Scientist: The target is a DUF6973 domain-containing protein from Burkholderiales: MNPWHLLAIKESANKALNEARSKFGAGSLHNGAGDALRHCYWSALLARDIGPDAALAFTMAHEEKPGLPKTEIEMDLFNNRVGIEIGRQSTRESDFIVASKCLNALTNKRLKVLK

The starting antibody Fv, numbered sequentially along each chain, is: VH: QVQLQESGPGLVKPSETLSLTCTVSGGSISSNNYPWGWIRQPPGKGLEWIGSIKVSGLTLYNPSLKSRVTISVDTSKNQFSLKMNSMTAADTAVYYCARELRYEDDSGRLEFALVFDYWGQGTLVTVSS VL: QSALTQPPSVSGAPGQRVAISCTGSSANIGAGNDVHWYQQLPRTAPKLLIYGGNRRPSGVPDRFSGSQSGTSASLVITGLQPEDEADYFCQSFDDSLFGFVFGTGTKVTVL

Co-folded model of the target and the binder:
Amino acid sequence: MNPWHLLAIKESANKALNEARSKFGAGSLHNGAGDALRHCYWSALLARDIGPDAALAFTMAHEEKPGLPKTEIEMDLFNNRVGIEIGRQSTRESDFIVASKCLNALTNKRLKVLK
Amino acid sequence: QVQLQESGPGLVKPSETLSLTCTVSGGSISSNNYPWGWIRQPPGKGLEWIGSIKVSGLTLYNPSLKSRVTISVDTSKNQFSLKMNSMTAADTAVYYCARELRYEDDSGRLEFALVFDYWGQGTLVTVSS
Amino acid sequence: QSALTQPPSVSGAPGQRVAISCTGSSANIGAGNDVHWYQQLPRTAPKLLIYGGNRRPSGVPDRFSGSQSGTSASLVITGLQPEDEADYFCQSFDDSLFGFVFGTGTKVTVL
């Protein structure tokens, strides 16, 4: 795997968490609006940096952890797919622009929020 | 097109720290997710990669140099920099800054080619008492 | 520290064909990592000549070509010209070092 892709995979989760924390309080980071933003941005960064097919594989594997409620898995998978499409269309865009697109998706109610 | 220029002292005393700056012009250091690298060449010898950085802060270092090297970016000045501690005579070299090539693959994505397409002119750094 | 191995020098008369070998290991070329080539004229910075094993950047004449197979690569110059007299370096990525590795360099002399 390309070494810059390996570094991007390691850092994408941290970037997405930090962006969600900067925009929302801790209470929304579980099934709330912050969680939706985090999943969108995480999967968008992956799809931009390692390609949409690899991003889909990584995000699906992440969501298949045992013990999670089916409704939470379905929400996370939906938000990840929105993010993957954003990332697929953002191959030349900065982190900031990708985050802005994910925030627009959230504010325009294109992401699922259970809370 | 993009141009790179190294600047810094040409003479460094043994045990002291080298500090070099690369100024990028003709384009933004932040554009297209390019990595930016430092490579050196001792007089009459081959090339040695020191490290590379992306504006995001993601950094790769040559493991043989990693303990004494720091690379950083200043986007407000369109520059990236090299610091190398504990200089010795063996570190005497021409130091180059360079951009890593990104190319468009068959699916239209920009990929990392892991090769340097634009180089600065180089600056000789001599380590001598 | 391992470098990619190149012959120290090759020579040819104008119009002839010369080839420069680049030999690596299972950790770099043998891992499927692309080989790139640089030309370095005296007292100048290296210039990208071939990347991705066989691709030429715009402005590089088609008399320069690259290939790779197994743990080795080759740069071929056909129709050798006096301006081709330079040092040539190969370069790849090494998975064990997690870093860039350069060849030992080859001086091409035009007779």
């Amino acid at each position: 795997m390309n070494p810059w892709h390996l570094l991007a995979i390691k850092e994408s989760a941290n970037k997405a968490l930090n962006e969600a924390r900067s925009k929302f309080g801790a209470g929304s980071l579980h099934n709330g609006a912050g969680d939706a933003l985090r999943h969108c941005y995480w999967s968008a960064l992956l799809a931009r940096d390692i390609g949409p097919d690899a991003a889909l594989a990584f995000t699906m594997a992440h969501e298949e952890k045992p013990g999670l409620p089916k409704t939470e898995i379905e929400m996370d998978l939906f938000n990840n797919r929105v993010g993957i499409e954003i990332g697929r269309q953002s191959t030349r865009e900065s982190d900031f622009i990708v985050a802005s697109k994910c925030l627009n998706a959230l504010t325009n109610k294109r992401l699922k929020v259970l809370k | 097109q993009v141009q790179l220029q190294e600047s810094g002292p040409g003479l460094v005393k043994p045990s002291e720290t080298l500090s070099l700056t690369c100024t990028v012009s003709g384009g933004s250091i932040s554009s297209n997710n390019y990595p930016w690298g430092w490579i050196r060449q001792p007089p009459g010898k081959g090339l040695e990669w020191i490290g590379s950085i992306k504006v995001s802060g993601l950094t790769l270092y040559n493991p043989s140099l990693k303990s004494r090297v720091t690379i950083s970016v200043d986007t407000s000045k369109n520059q990236f920099s090299l610091k190398m501690n504990s200089m010795t005579a063996a570190d005497t070299a021409v130091y180059y800054c360079a951009r890593e090539l990104r190319y468009e693959d068959d699916s239209g994505r920009l990929e990392f080619a892991l090769v340097f397409d634009y180089w600065g002119q180089g600056t000789l750094v001599t380590v001598s008492s | 520290q391992s470098a990619l191995t190149q012959p120290p020098s090759v020579s040819g008369a104008p119009g002839q064909r010369v080839a420069i070998s680049c030999t690596g290991s299972s950790a770099n070329i043998g891992a499927g990592n692309d080989v790139h080539w640089y030309q370095q004229l005296p007292r100048t910075a290296p210039k990208l000549l071939i990347y991705g094993g066989n691709r030429r950047p715009s402005g590089v004449p088609d008399r320069f070509s690259g290939s790779q197979s197994g743990t080795s690569a080759s740069l071929v110059i056909t129709g050798l010209q006096p301006e081709d007299e330079a040092d040539y370096f190969c370069q790849s990525f090494d998975d064990s070092l997690f870093g860039f590795v350069f060849g030992t360099g080859t001086k091409v002399t035009v007779l």

Colleague: Every structure and outcome here is a computed prediction, with nothing measured at the bench.

Scientist: Gain, loss or no change from heavy-chain S56T?

Colleague: A predicted gain, so this candidate becomes the parent, the design that later swaps build on. In CDR-H2, serine only grazes target K15, whereas threonine rests against target R48 and R92. Its extra methyl may suit the arginines' hydrocarbon stems, although heavy-chain L58 loses contact with target E11.

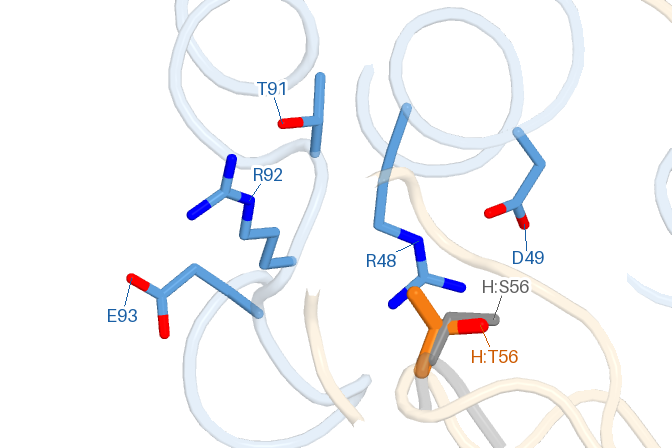
Heavy-chain S56T near target R48, D49 and R92, with the old binder laid onto the new pose, the old side chain gray, the new orange and the target blue. Dashes in these pictures mark polar contacts in a single prediction; only those that persist from model to model count as bonds in the text.

Scientist: Does heavy-chain K54L damage binding?

Colleague: It doesn't; predicted binding improves, and the swap joins the parent. Both CDR-H2 residues touch target W4, but uncharged leucine probably suits the indole ring better. Heavy-chain N33 and T56 gain hydrogen bonds to target D49, N33 to its backbone, while heavy-chain L58 trades target W4 for E11.

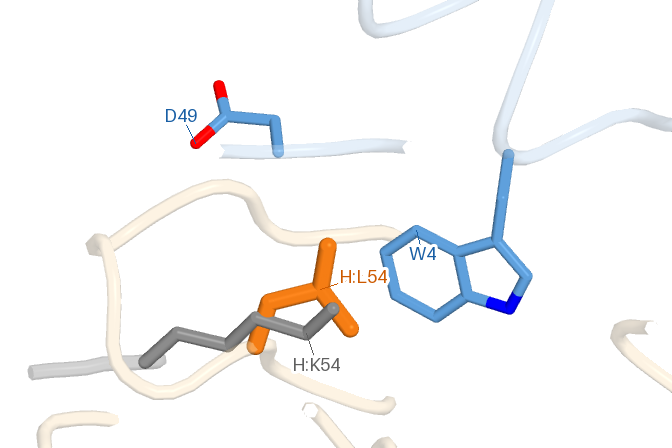
Heavy-chain K54L with target W4 and D49.

Scientist: Would you keep heavy-chain S52N/L60I or drop it?

Colleague: Either way; modelled binding hardly shifts, so the parent stays. In CDR-H2, asparagine keeps serine's contact with target W4, and isoleucine covers target W4 and L7 as leucine does. Heavy-chain L58 regains target W4, without evident benefit.

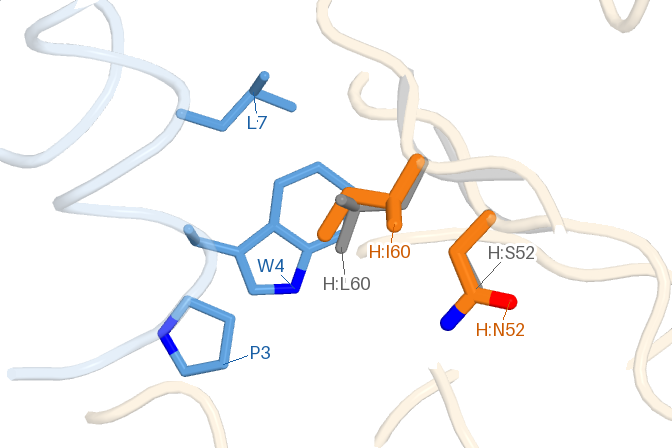
Heavy-chain S52N/L60I with target P3, W4 and L7.

Scientist: With heavy-chain P35N/F112I, would the complex be more or less stable?

Colleague: Far less stable, by prediction. In CDR-H3, F112 lies against target N2, W4, H5 and I50, and its backbone hydrogen-bonds to N2. Isoleucine merely touches N2. In CDR-H1, position 35 still meets target W4, but N33 loses its bond to target D49. I suspect the missing ring, though the swaps aren't separated.

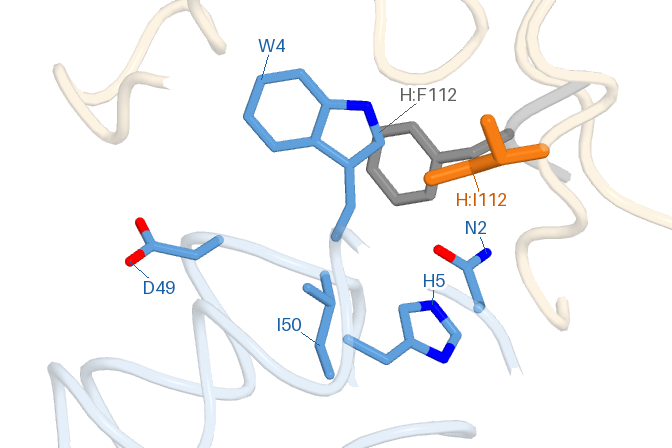
Heavy-chain F112I with target N2, W4, H5 and I50.

Scientist: Is heavy-chain S52N with light-chain F93A a gain, a loss or neither?

Colleague: A predicted loss. In CDR-L3, alanine no longer reaches target P3, and light-chain F98 lets go of it too. Heavy-chain position 52 stays on target W4, while heavy-chain F112 loses its packing against target N2. Heavy-chain L58 and L60 pick up target W4 and P3, respectively. Poorer cover of that proline may be the cost, but neither swap is isolated.

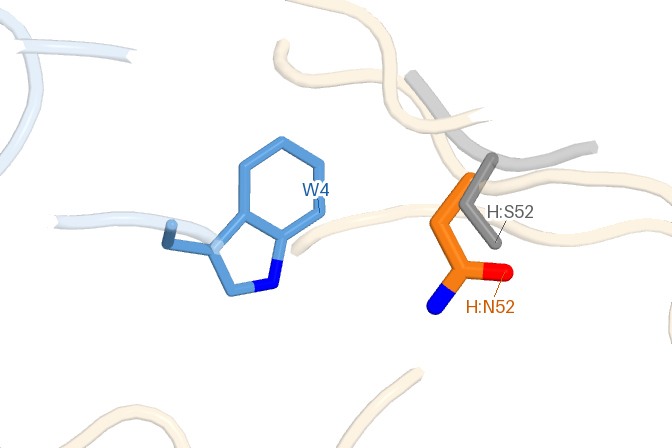
Heavy-chain S52N with target W4.

Scientist: Assess whether heavy-chain E111Q harms binding.

Colleague: It doesn't; computed binding holds steady, and the parent stays. This CDR-H3 glutamate has no lasting target contact, and glutamine only brushes target H5, so the charge seems unimportant.

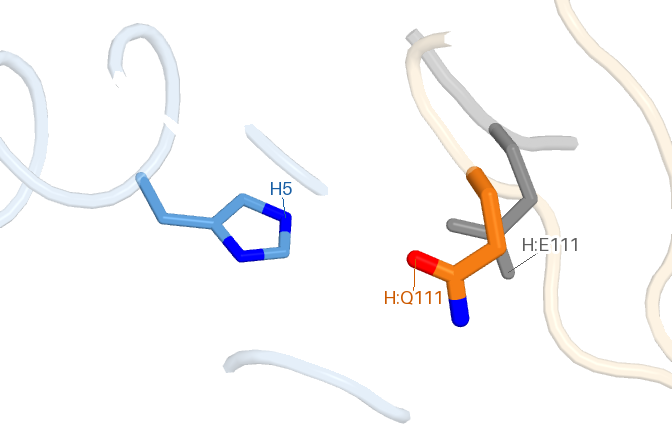
Heavy-chain E111Q with target H5.

Scientist: Keep or drop light-chain F93L?

Colleague: Either way; expected binding is about the same, so the parent retains phenylalanine. Leucine still sits against target P3, suggesting that a sizeable nonpolar side chain suffices. Heavy-chain L60 also reaches target P3, and heavy-chain L114 reaches target N2.

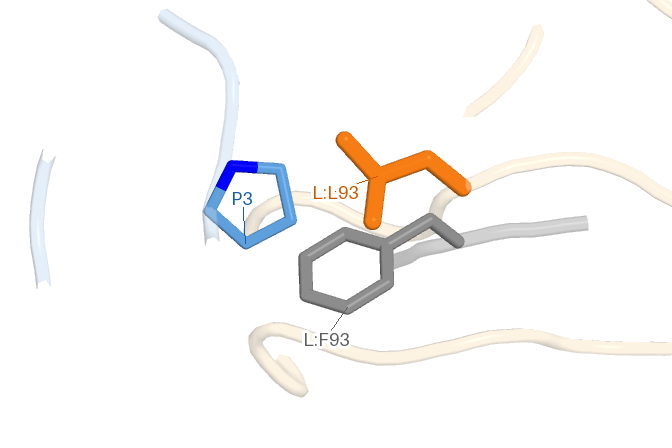
Light-chain F93L with target P3.

Scientist: Would heavy-chain P35T/R109D make the complex more or less stable?

Colleague: About equally stable, as modelled, and the parent stands. Threonine loosens proline's contact with target W4. In CDR-H3, arginine touches target D53, while aspartate meets target G51, D53 and A54 and hydrogen-bonds to the backbone of the latter two, at the price of like charge near D53. Heavy-chain S30 and S107 gain hydrogen bonds to target R92 and D53, respectively, and heavy-chain N33 loses its own to target D49. These changes may cancel.

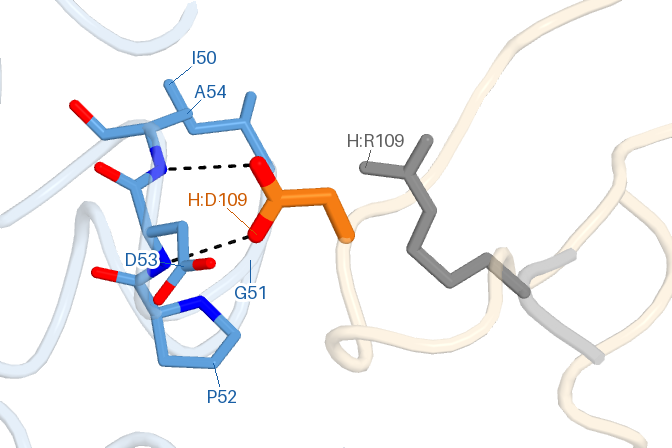
Heavy-chain R109D near target G51, D53 and A54, with the old binder laid onto the new pose.

Scientist: Gain, loss or no change from heavy-chain S30D?

Colleague: No real change is predicted, so it isn't carried forward. Serine in CDR-H1 already touches target R92, and aspartate adds a salt bridge. The cost of stripping water from both charges may offset their attraction.

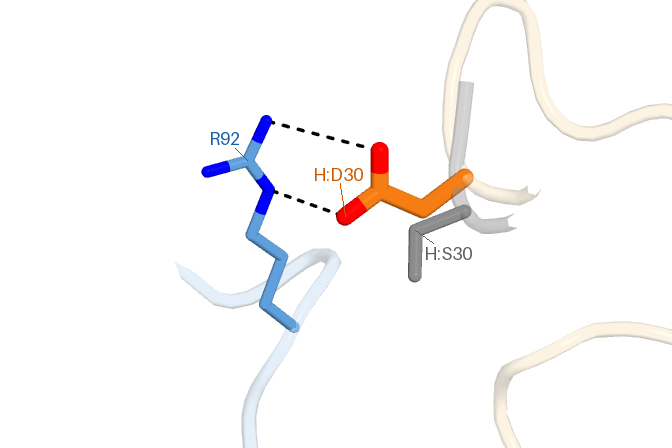
Heavy-chain S30D with target R92.

Scientist: Does heavy-chain T56L hurt binding?

Colleague: It does; predicted binding suffers. Leucine still leans on target R48, but it has no hydroxyl to hydrogen-bond with target D49, which likely explains the loss.

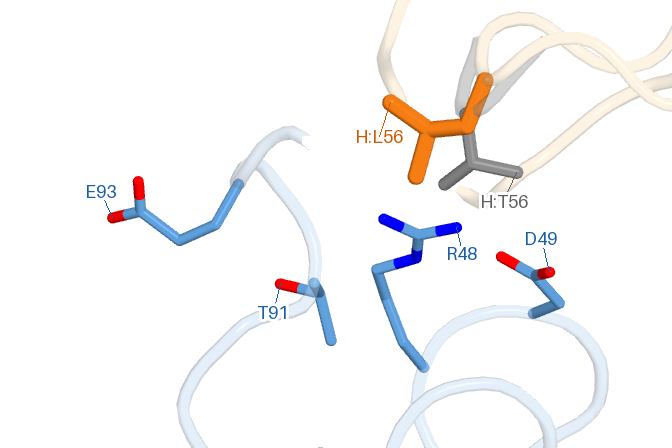
Heavy-chain T56L with target R48 and D49.

Scientist: Would you keep the heavy-chain F112G candidate?

Colleague: Drop it; modelled binding suffers badly. Glycine only skims target N2, losing the backbone hydrogen bond and the ring's contacts with target W4, H5 and I50. Heavy-chain R109 also leaves target D53. This lone swap shows that the phenylalanine matters, perhaps both filling space and steadying the loop.

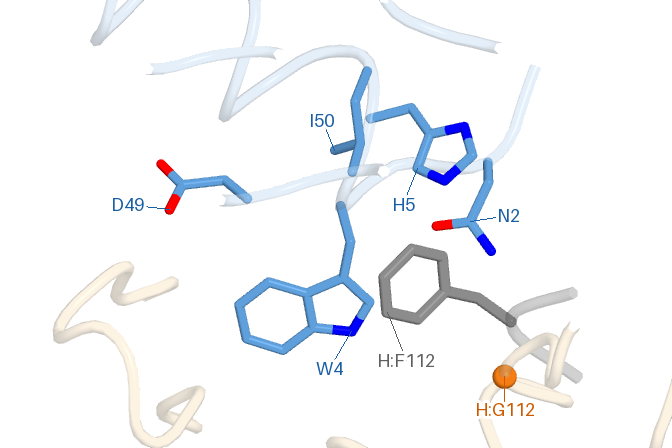
Heavy-chain F112G with target N2, W4, H5 and I50.

Scientist: If heavy-chain S52A goes in, is the complex more or less stable?

Colleague: About equally stable in the prediction, leaving the parent unchanged. Alanine touches target W4 as serine does, and heavy-chain L58 joins it there. The hydroxyl appears dispensable.

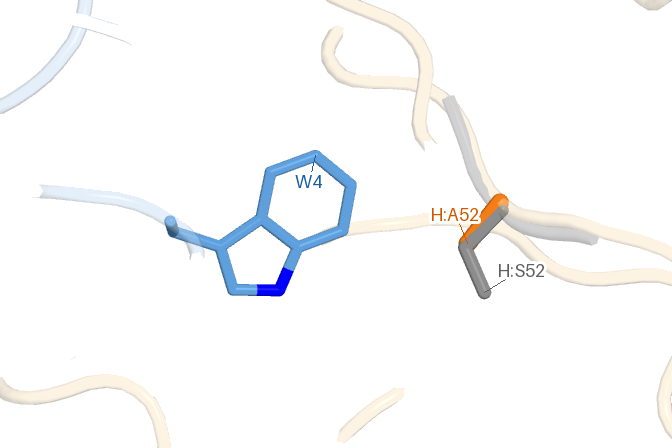
Heavy-chain S52A with target W4.

Scientist: Gain, loss or no change from heavy-chain T56D/E100L?

Colleague: A large predicted loss, with a pose too uncertain to read new contacts from. In the parent, T56 hydrogen-bonds to target D49, and E100 in CDR-H3 to target W4. Aspartate could repel D49, and leucine cannot accept a hydrogen bond from the indole, so either or both could be responsible.

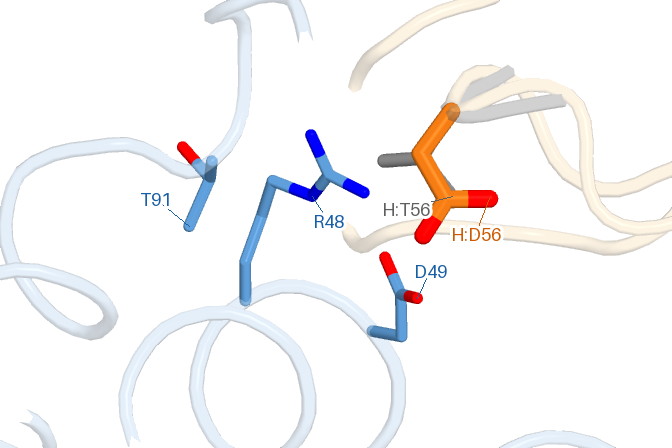
Heavy-chain T56D near target R48 and D49, with the candidate laid onto the parent's pose.

Scientist: Assess whether heavy-chain N33T/F112L damages binding.

Colleague: It does; computed binding falls sharply. Threonine loses asparagine's hydrogen bond to the backbone of target D49. Leucine keeps only target W4 among phenylalanine's partners, and heavy-chain R109 leaves target D53. That fits a need for the ring, though N33T may contribute.

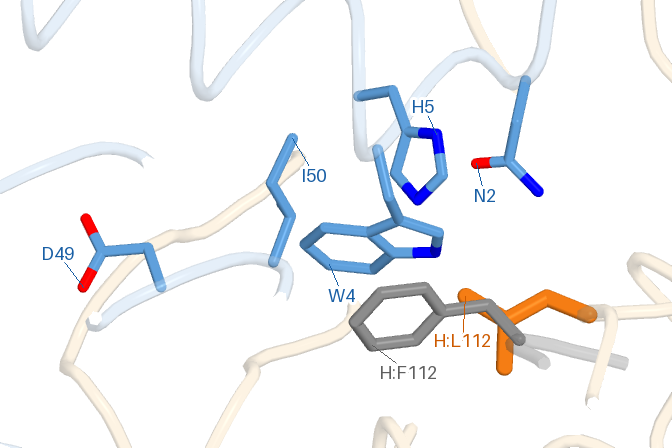
Heavy-chain F112L with target N2, W4, H5 and I50.

Scientist: Keep or drop heavy-chain S52N with light-chain F100M?

Colleague: Keep it; predicted binding improves, making this the parent. Heavy-chain position 52 still touches target W4, and neither residue at light-chain position 100, in CDR-L3, makes steady target contact. Heavy-chain L58 regains target W4, while heavy-chain F112 loses packing against target N2 but keeps the hydrogen bond. The contacts don't explain the gain, and neither swap can take sole credit.

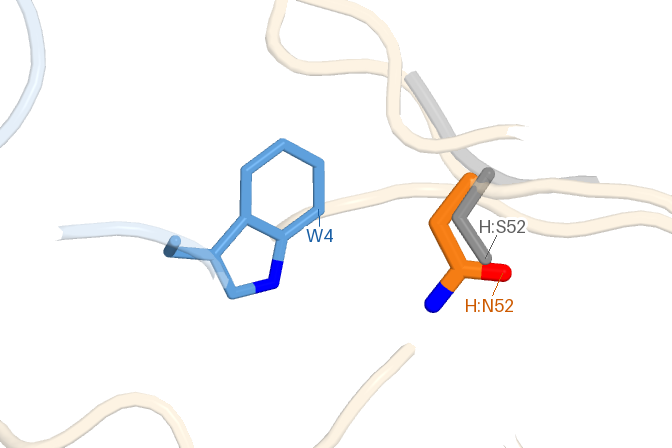
Heavy-chain S52N with target W4.

Scientist: Which design is best overall?

Colleague: The one carrying heavy-chain S52N/K54L/S56T and light-chain F100M. It is predicted to bind far better than the start, with a confidently modelled interface: VH: QVQLQESGPGLVKPSETLSLTCTVSGGSISSNNYPWGWIRQPPGKGLEWIGNILVTGLTLYNPSLKSRVTISVDTSKNQFSLKMNSMTAADTAVYYCARELRYEDDSGRLEFALVFDYWGQGTLVTVSS VL: QSALTQPPSVSGAPGQRVAISCTGSSANIGAGNDVHWYQQLPRTAPKLLIYGGNRRPSGVPDRFSGSQSGTSASLVITGLQPEDEADYFCQSFDDSLFGMVFGTGTKVTVL

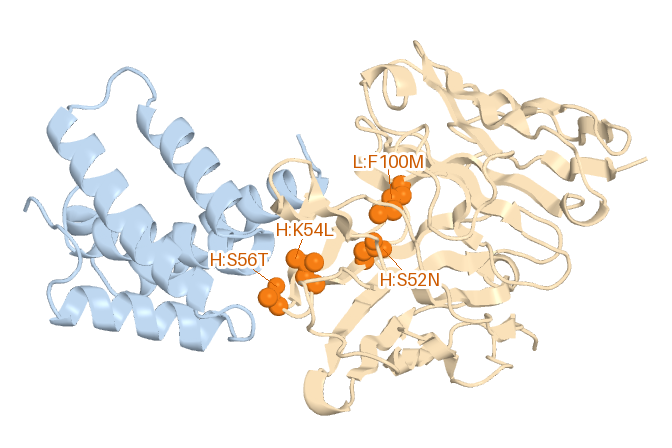
The final complex, with the target pale blue, the binder pale orange and side chains that differ from the start as orange spheres.

Scientist: What does this target want from a binder?

Colleague: The predictions favor a mostly nonpolar pocket around W4 on the target's N-terminal helix. Heavy-chain P35, L54, L58, L60 and the aromatic F112 line it, and heavy-chain E100 supplies a hydrogen bond. They also favor polar partners for target D49, here heavy-chain N33 and T56, and sizeable nonpolar cover for target P3, from heavy-chain L114, light-chain F98 and phenylalanine or leucine at light-chain 93. Heavy-chain 52 tolerates serine, alanine or asparagine.

They disfavor shrinking heavy-chain F112 or putting leucine at heavy-chain 56. Paired swaps also cast doubt on heavy-chain T56D and E100L and on light-chain F93A. Changing charges around the rim brings no predicted benefit, even when a salt bridge forms.